# Mutating a nanobody against RaiA

The target was the ribosome-associated translation inhibitor RaiA from Bacteroidota.

Target sequence: MVIDFQSTNFKADRKLLDFISSKLAKLDHFHDRIVNATVYMKVDHVPDKNNKTLEIKINVADTQLFVTEHDRTFEAATDNALMALKNQLVKYKNRQVSS

Starting nanobody, numbered sequentially: EVQLVESGGGLVQAGGSLGLSCSASGLIVSNHAIGWYRQAPGKQREFVARIYRNGGTSYADTVKGRFTISRDNAKNTVYLQMNSLKPEDTAVYYCSSEVRINEYYWGQGTLVTVSS

Predicted complex (target, then binder):
Amino acid sequence: MVIDFQSTNFKADRKLLDFISSKLAKLDHFHDRIVNATVYMKVDHVPDKNNKTLEIKINVADTQLFVTEHDRTFEAATDNALMALKNQLVKYKNRQVSS
Amino acid sequence: EVQLVESGGGLVQAGGSLGLSCSASGLIVSNHAIGWYRQAPGKQREFVARIYRNGGTSYADTVKGRFTISRDNAKNTVYLQMNSLKPEDTAVYYCSSEVRINEYYWGQGTLVTVSS
């Protein structure tokens, strides 16, 4: 899976990018129709600790699935996003089979 | 079509309480972070509170302990309970969601006036 990382107003370190890549690689092993992924990251300008925004967009055959998460860390947002994307992939697969 | 509609604004005396509602259509409130923002006349819009997909909440320091954000998934509605209101809480209150990164939807706003 090809992964494109885009960050705004901060520089993501290699450890974070490797963490996200490893998590996405596990999703790719279970669903072979994923073409690519784009991971958007930003730090929100709000006065609290839950100021990280992460969006993962994946291209699957002829459609896009996406999720946007907000959390204290990008790592936690990644875990929550992948859980949501896994659920969306299950629903997407079921709709193609049942139609 | 995403729509957010605020209601519950009005005039209230200092020290009083008021509950705001944000009814959503075109999105499911439990699938997104939903926030409240406010703008006083001549001031910049400021963050008040947010409820996240997982049910976690965050608050601006100026409202912590006085305001409570909550969500009713069956009614597809987010609430802001405002207690111990002060004249500086006077503002138009907006409900908002970042449905996709950097893609914000806003309601029309509801006016809250706190008199002394």

Every structure and binding outcome here comes from prediction, not measurement.

## Y52Q

In CDR2, the binder's Y52 lay against target N50 and H70 and hydrogen-bonded to the N50 backbone. Replacing it with glutamine was predicted to be neutral, leaving the baseline unchanged. Q52 bonded to the H70 backbone instead, while binder R50, R53 and S58 gained hydrogen bonds, perhaps offsetting the lost ring.

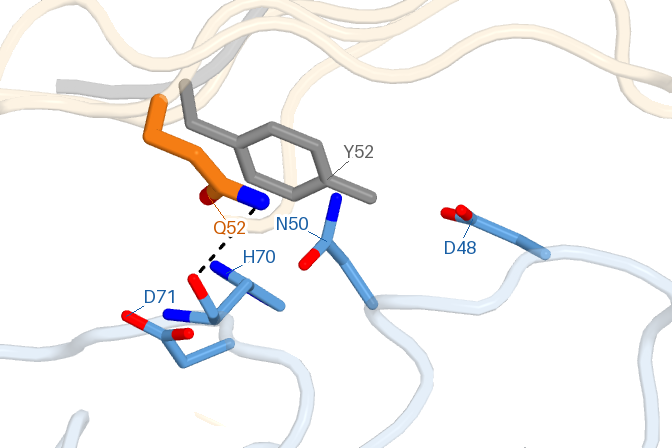
Y52Q near target N50 and H70, with the old side chain gray, the new one orange and target residues blue. These views use one predicted model apiece and draw its polar contacts as dashes; some don't hold up in repeat predictions, and the text doesn't count them.

## I101G

The binder's I101, in CDR3, nestled among target strand residues Y40, K42, T53 and E55, with a backbone hydrogen bond to E55. Glycine here was predicted to be strongly deleterious. No reliable binding pose emerged, probably because glycine removes the packing surface and loosens the loop.

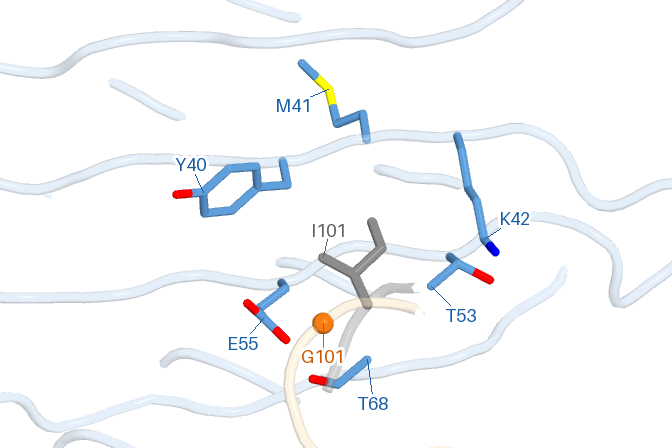
I101G overlaid on the baseline pose, near target Y40, K42, T53 and E55.

## I101R

Arginine took the place of the same isoleucine, between target Y40, K42, T53 and E55. This was predicted to destabilize the complex severely, and the binder could not be placed with confidence. Although E55 offered an opposite charge, a long cation beside K42 may suit this site poorly.

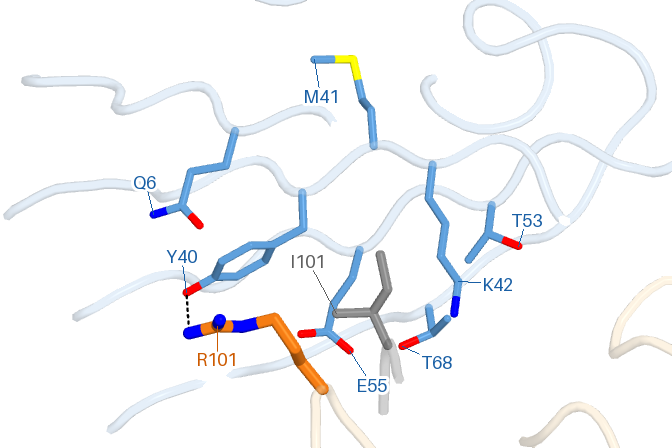
I101R beside target Y40, K42, T53 and E55.

## R53Y and S58L

In CDR2, binder R53 formed a salt bridge with target E69, and binder S58 hydrogen-bonded to target D48. Changing them to tyrosine and leucine was predicted to be highly deleterious, with no dependable pose. Both mutations removed a partner for an acidic residue, so either could be responsible.

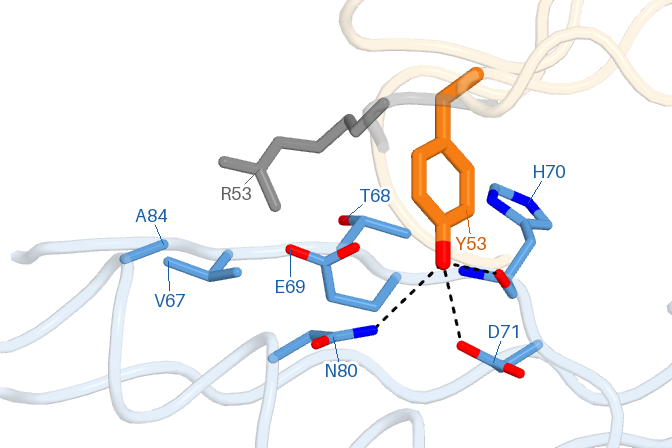
R53Y near target E69, H70 and N80.

## R50W

The binder's R50, also in CDR2, only grazed target V46 and N50. Tryptophan in its place was predicted to destabilize the complex. W50 made no lasting target contact, and a bulky, neutral ring may be a poor match for a loop carrying target D44 and D48.

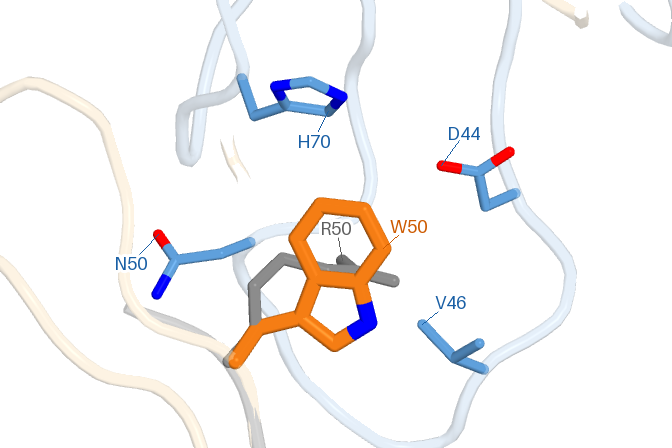
R50W near target D44, V46 and N50.

## Y52I

This candidate put isoleucine in place of binder Y52, which touched target N50 and H70. The mutation was predicted to be strongly beneficial and became the baseline.

I52 gave up the tyrosine's hydrogen bond but packed against target N50, H70 and D71. Binder R50 gained a salt bridge to target D44 and a hydrogen bond to the backbone of target N50. That hydrogen bond had also appeared with Q52, so the advantage more likely came from compact hydrophobic packing and the new salt bridge.

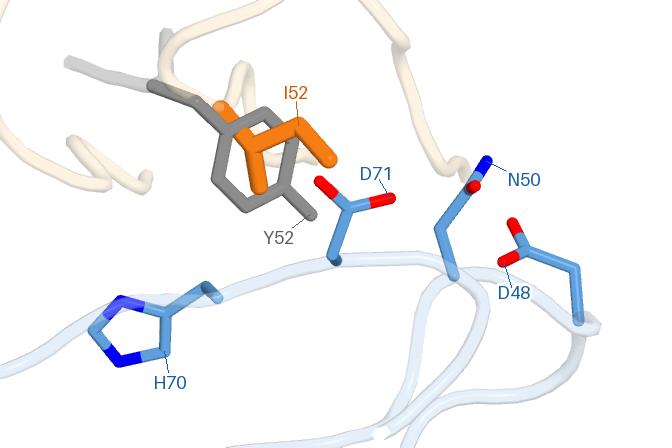
Y52I among target N50, H70 and D71.

## I101P

Proline replaced binder I101, which contacted target Y40, K42, T53 and E55. The prediction was for a greatly destabilized complex, without a trustworthy pose. Proline lacks a backbone NH and constrains the chain, which could disrupt both the packing and the backbone bond to E55.

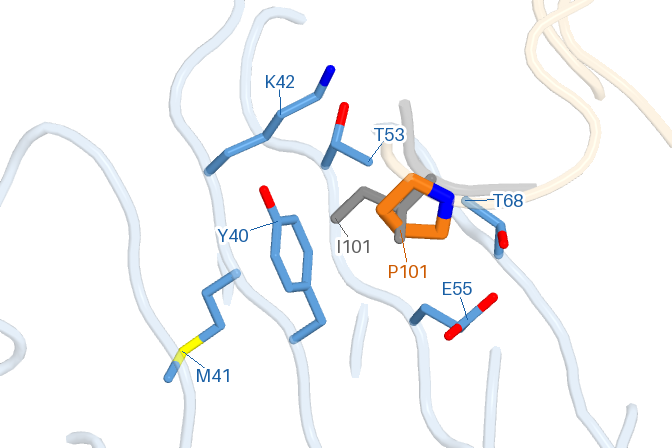
I101P near target Y40, K42, T53 and E55.

## E98S and V99P

In CDR3, binder E98 paired with target K42 and hydrogen-bonded to H70, despite lying near the like-charged D44. Binder V99 made a backbone hydrogen bond to target T68. Together, serine and proline at these positions were predicted to be very deleterious.

P99 kept the backbone bond, but S98 merely brushed T68 and H70, and binder N102 stopped packing against K42. The missing salt bridge is a plausible cause, though proline's effect was not isolated.

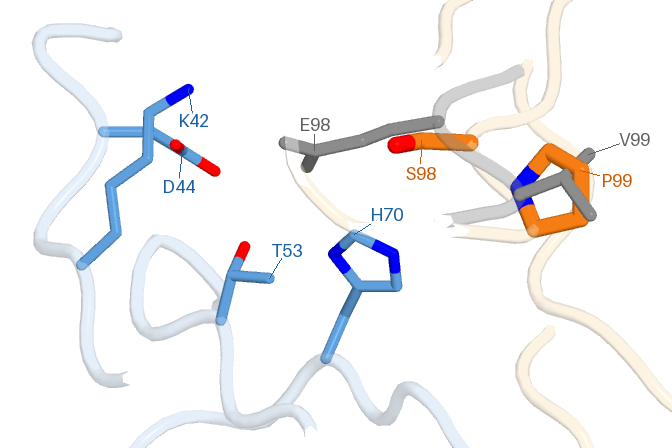
E98S and V99P with target K42, D44, T53 and H70.

## Y59N

The binder's Y59, in CDR2, had only glancing contact with target P47 and D48. Mutation to asparagine was predicted to be deleterious. N59 had no steady target partner. Binder R50 and S58 gained contacts, but I52 lost its packing on target N50 and V99 its bond to target T68, suggesting an indirect effect.

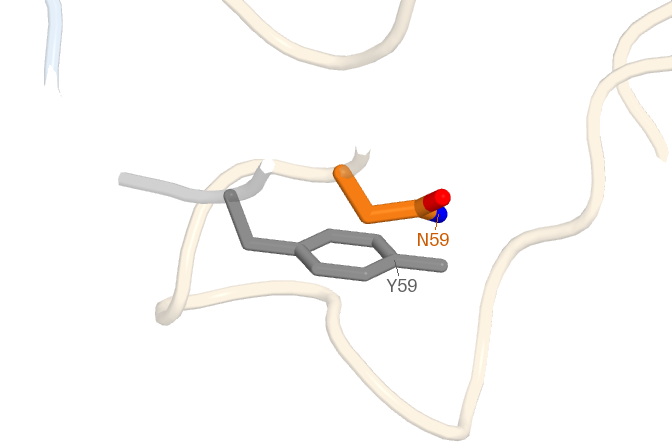
Y59N, with no target residue close enough to be drawn.

## I52Y and Y104E

This candidate restored tyrosine at binder I52, which lay against target N50, H70 and D71. It also put glutamate at Y104, a CDR3 residue hydrogen-bonded to target K42. The pair was predicted to destabilize the complex sharply, and no convincing pose was found. Undoing Y52I probably contributed, leaving the glutamate's role unclear.

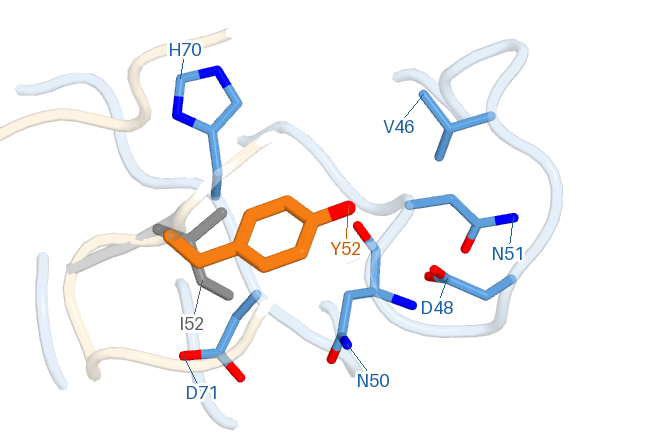
I52Y overlaid on the baseline pose, near target N50, H70 and D71.

## Y59V and I101V

Valine replaced both binder Y59, which skimmed target P47 and D48, and binder I101, seated among target Y40, K42, T53 and E55. A strongly deleterious effect was predicted.

V59 made no persistent contact. V101, one carbon shorter than isoleucine, no longer reached T53. Binder E98 also lost its bond to target H70, and N102 its packing on K42. CDR3 may have fitted less snugly, but the two mutations cannot be separated.

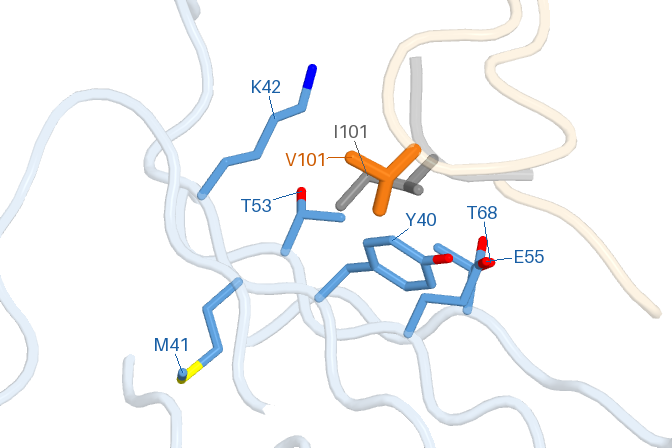
I101V near target Y40, K42, T53 and E55.

## N102F

In CDR3, binder N102 both rested against target K42 and hydrogen-bonded to it. Phenylalanine was predicted to destabilize the complex substantially. The ring touched target T8 and K42 but could not supply the hydrogen bond, suggesting that this lysine needs a polar partner.

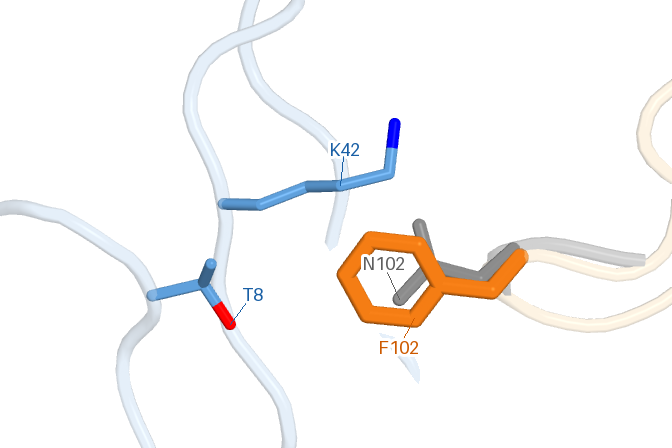
N102F beside target T8 and K42.

## R53K and Y59K

Lysine replaced binder R53, which packed against target E69 and formed a salt bridge with it, and binder Y59, on the fringe of target P47 and D48. The combination was predicted to stabilize the complex, and both mutations entered the baseline.

K53 kept the salt bridge, while K59 just grazed P47. Extra positive charge may suit this acidic surface, but the contacts did not explain the gain or show which lysine mattered.

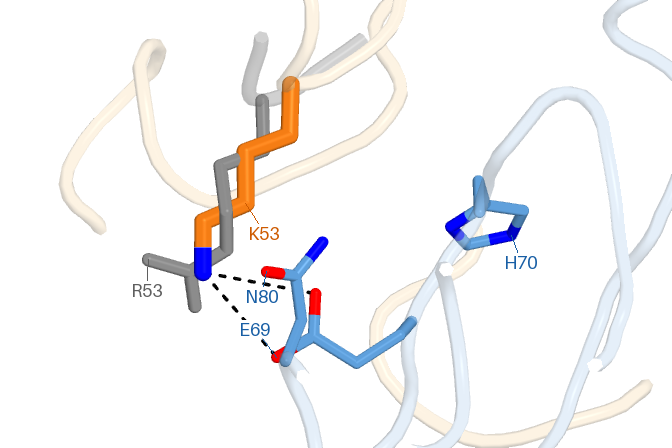
R53K near target E69, H70 and N80.

## S58Q and V99I

Binder S58 now sat against target V46 and D48, while binder V99 bonded through its backbone to target T68. Enlarging them to glutamine and isoleucine was predicted to be highly deleterious.

I99 retained its bond, but the pose shifted and Q58 bonded to the backbone of target H70. Binder framework residue F47 moved from target V46 and P47 to D48 and N50, and binder R50 lost its bridge to D44. Either larger side chain could have prompted the move.

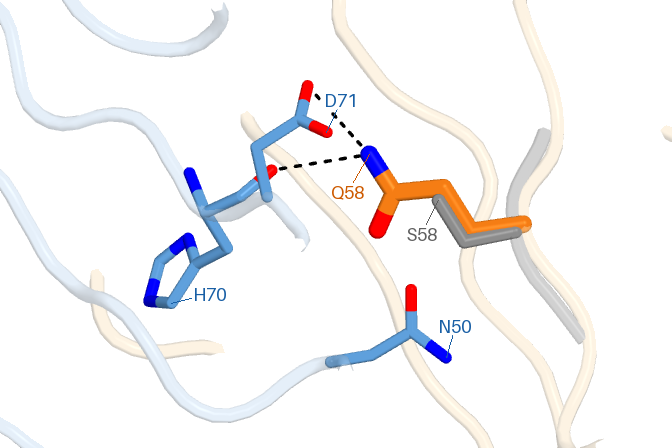
S58Q near target N50, H70 and D71, with the old binder overlaid on the new pose.

## R50P and G56Y

Binder R50 engaged target D44, V46 and the N50 backbone, whereas G56, also in CDR2, scarcely reached target N50. With proline and tyrosine in their places, the complex was predicted to be severely destabilized, and its pose was uncertain. Proline removed the arginine's polar contacts, and either mutation might have distorted CDR2.

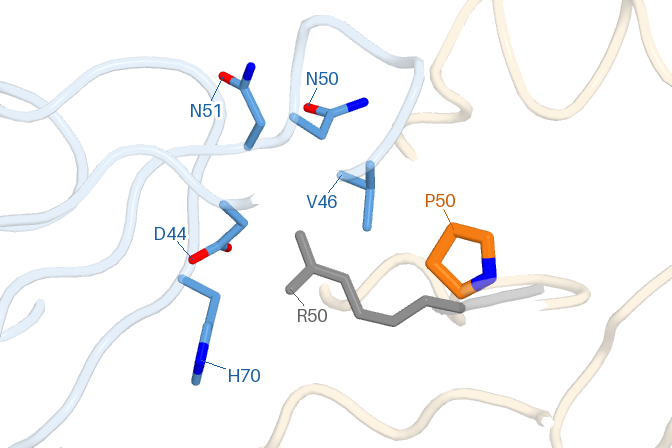
R50P overlaid on the baseline pose, near target D44, V46 and N50.

## R50K and S58G

Lysine replaced binder R50, the salt-bridge partner of target D44, and glycine replaced binder S58, which rested on target V46 and D48. This pairing was predicted to be strongly deleterious.

K50 still bonded to the backbone of target N50 but paired with D48 instead of D44. G58 hardly contacted D48, and binder N54 lost its hydrogen bond to target D71. Keeping the positive charge was apparently not enough, although glycine may have caused the loss.

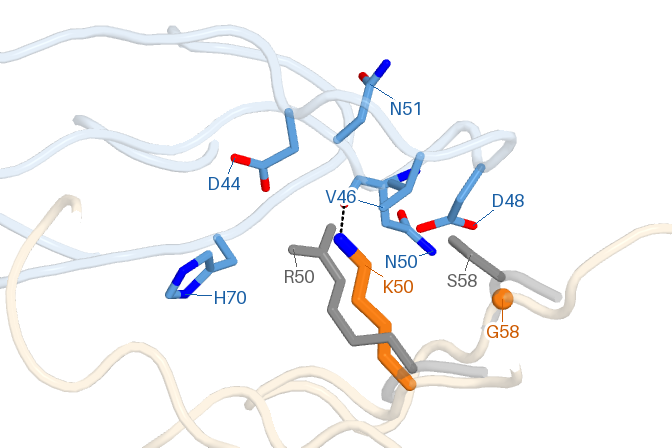
R50K and S58G near target D44, V46, D48 and N50.

## S58I

Here binder S58, lying against target V46 and D48, alone became isoleucine. Major destabilization of the complex was predicted. I58 touched target N50 instead, while binder F47, R50 and I52 lost their packing on target P47, V46 and D71, respectively. The added bulk probably pushed the neighboring contacts apart.

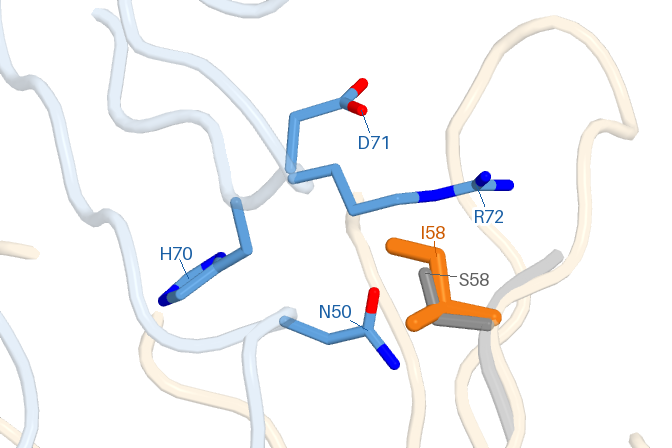
S58I near target N50, H70 and D71, with the old binder overlaid on the new pose.

## What RaiA wants from a binder

The best design carried Y52I, R53K and Y59K. It had a confidently modelled interface and was predicted to bind far better than the starting nanobody.

Final sequence: EVQLVESGGGLVQAGGSLGLSCSASGLIVSNHAIGWYRQAPGKQREFVARIIKNGGTSKADTVKGRFTISRDNAKNTVYLQMNSLKPEDTAVYYCSSEVRINEYYWGQGTLVTVSS

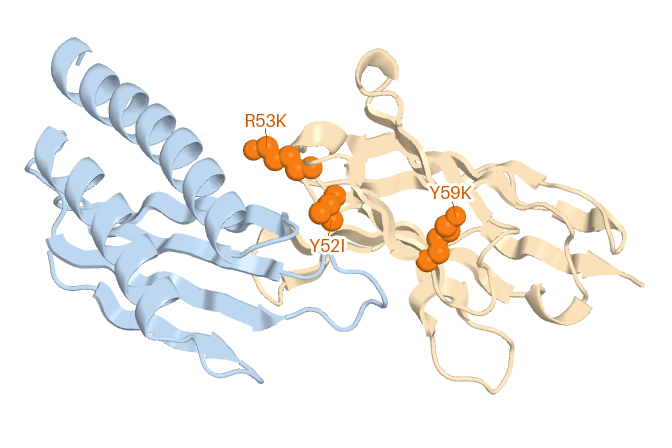
The final complex, with RaiA pale blue, the nanobody pale orange and the mutated side chains as orange spheres.

In CDR3, the predictions favor isoleucine at 101, filling the space among target Y40, K42, T53 and E55. They also favor polar partners for target K42, supplied by binder E98 and N102. Binder V99's backbone bond to target T68 and R100's salt bridge to E55 completed this patch, though neither position was varied alone.

In CDR2, they favor a compact hydrophobic residue at 52 against target N50, H70 and D71, arginine at 50 facing D44, and a positive charge at 53 facing E69. A small serine suited 58, beside target V46 and D48. Lysine at 59 was favored only in combination with K53.

The predictions argue against glycine, proline or arginine at binder position 101, the aromatic rings tried at 50 and 102, and added bulk at 58. New contacts were generally a poor trade when they displaced the existing packing and charge pairs.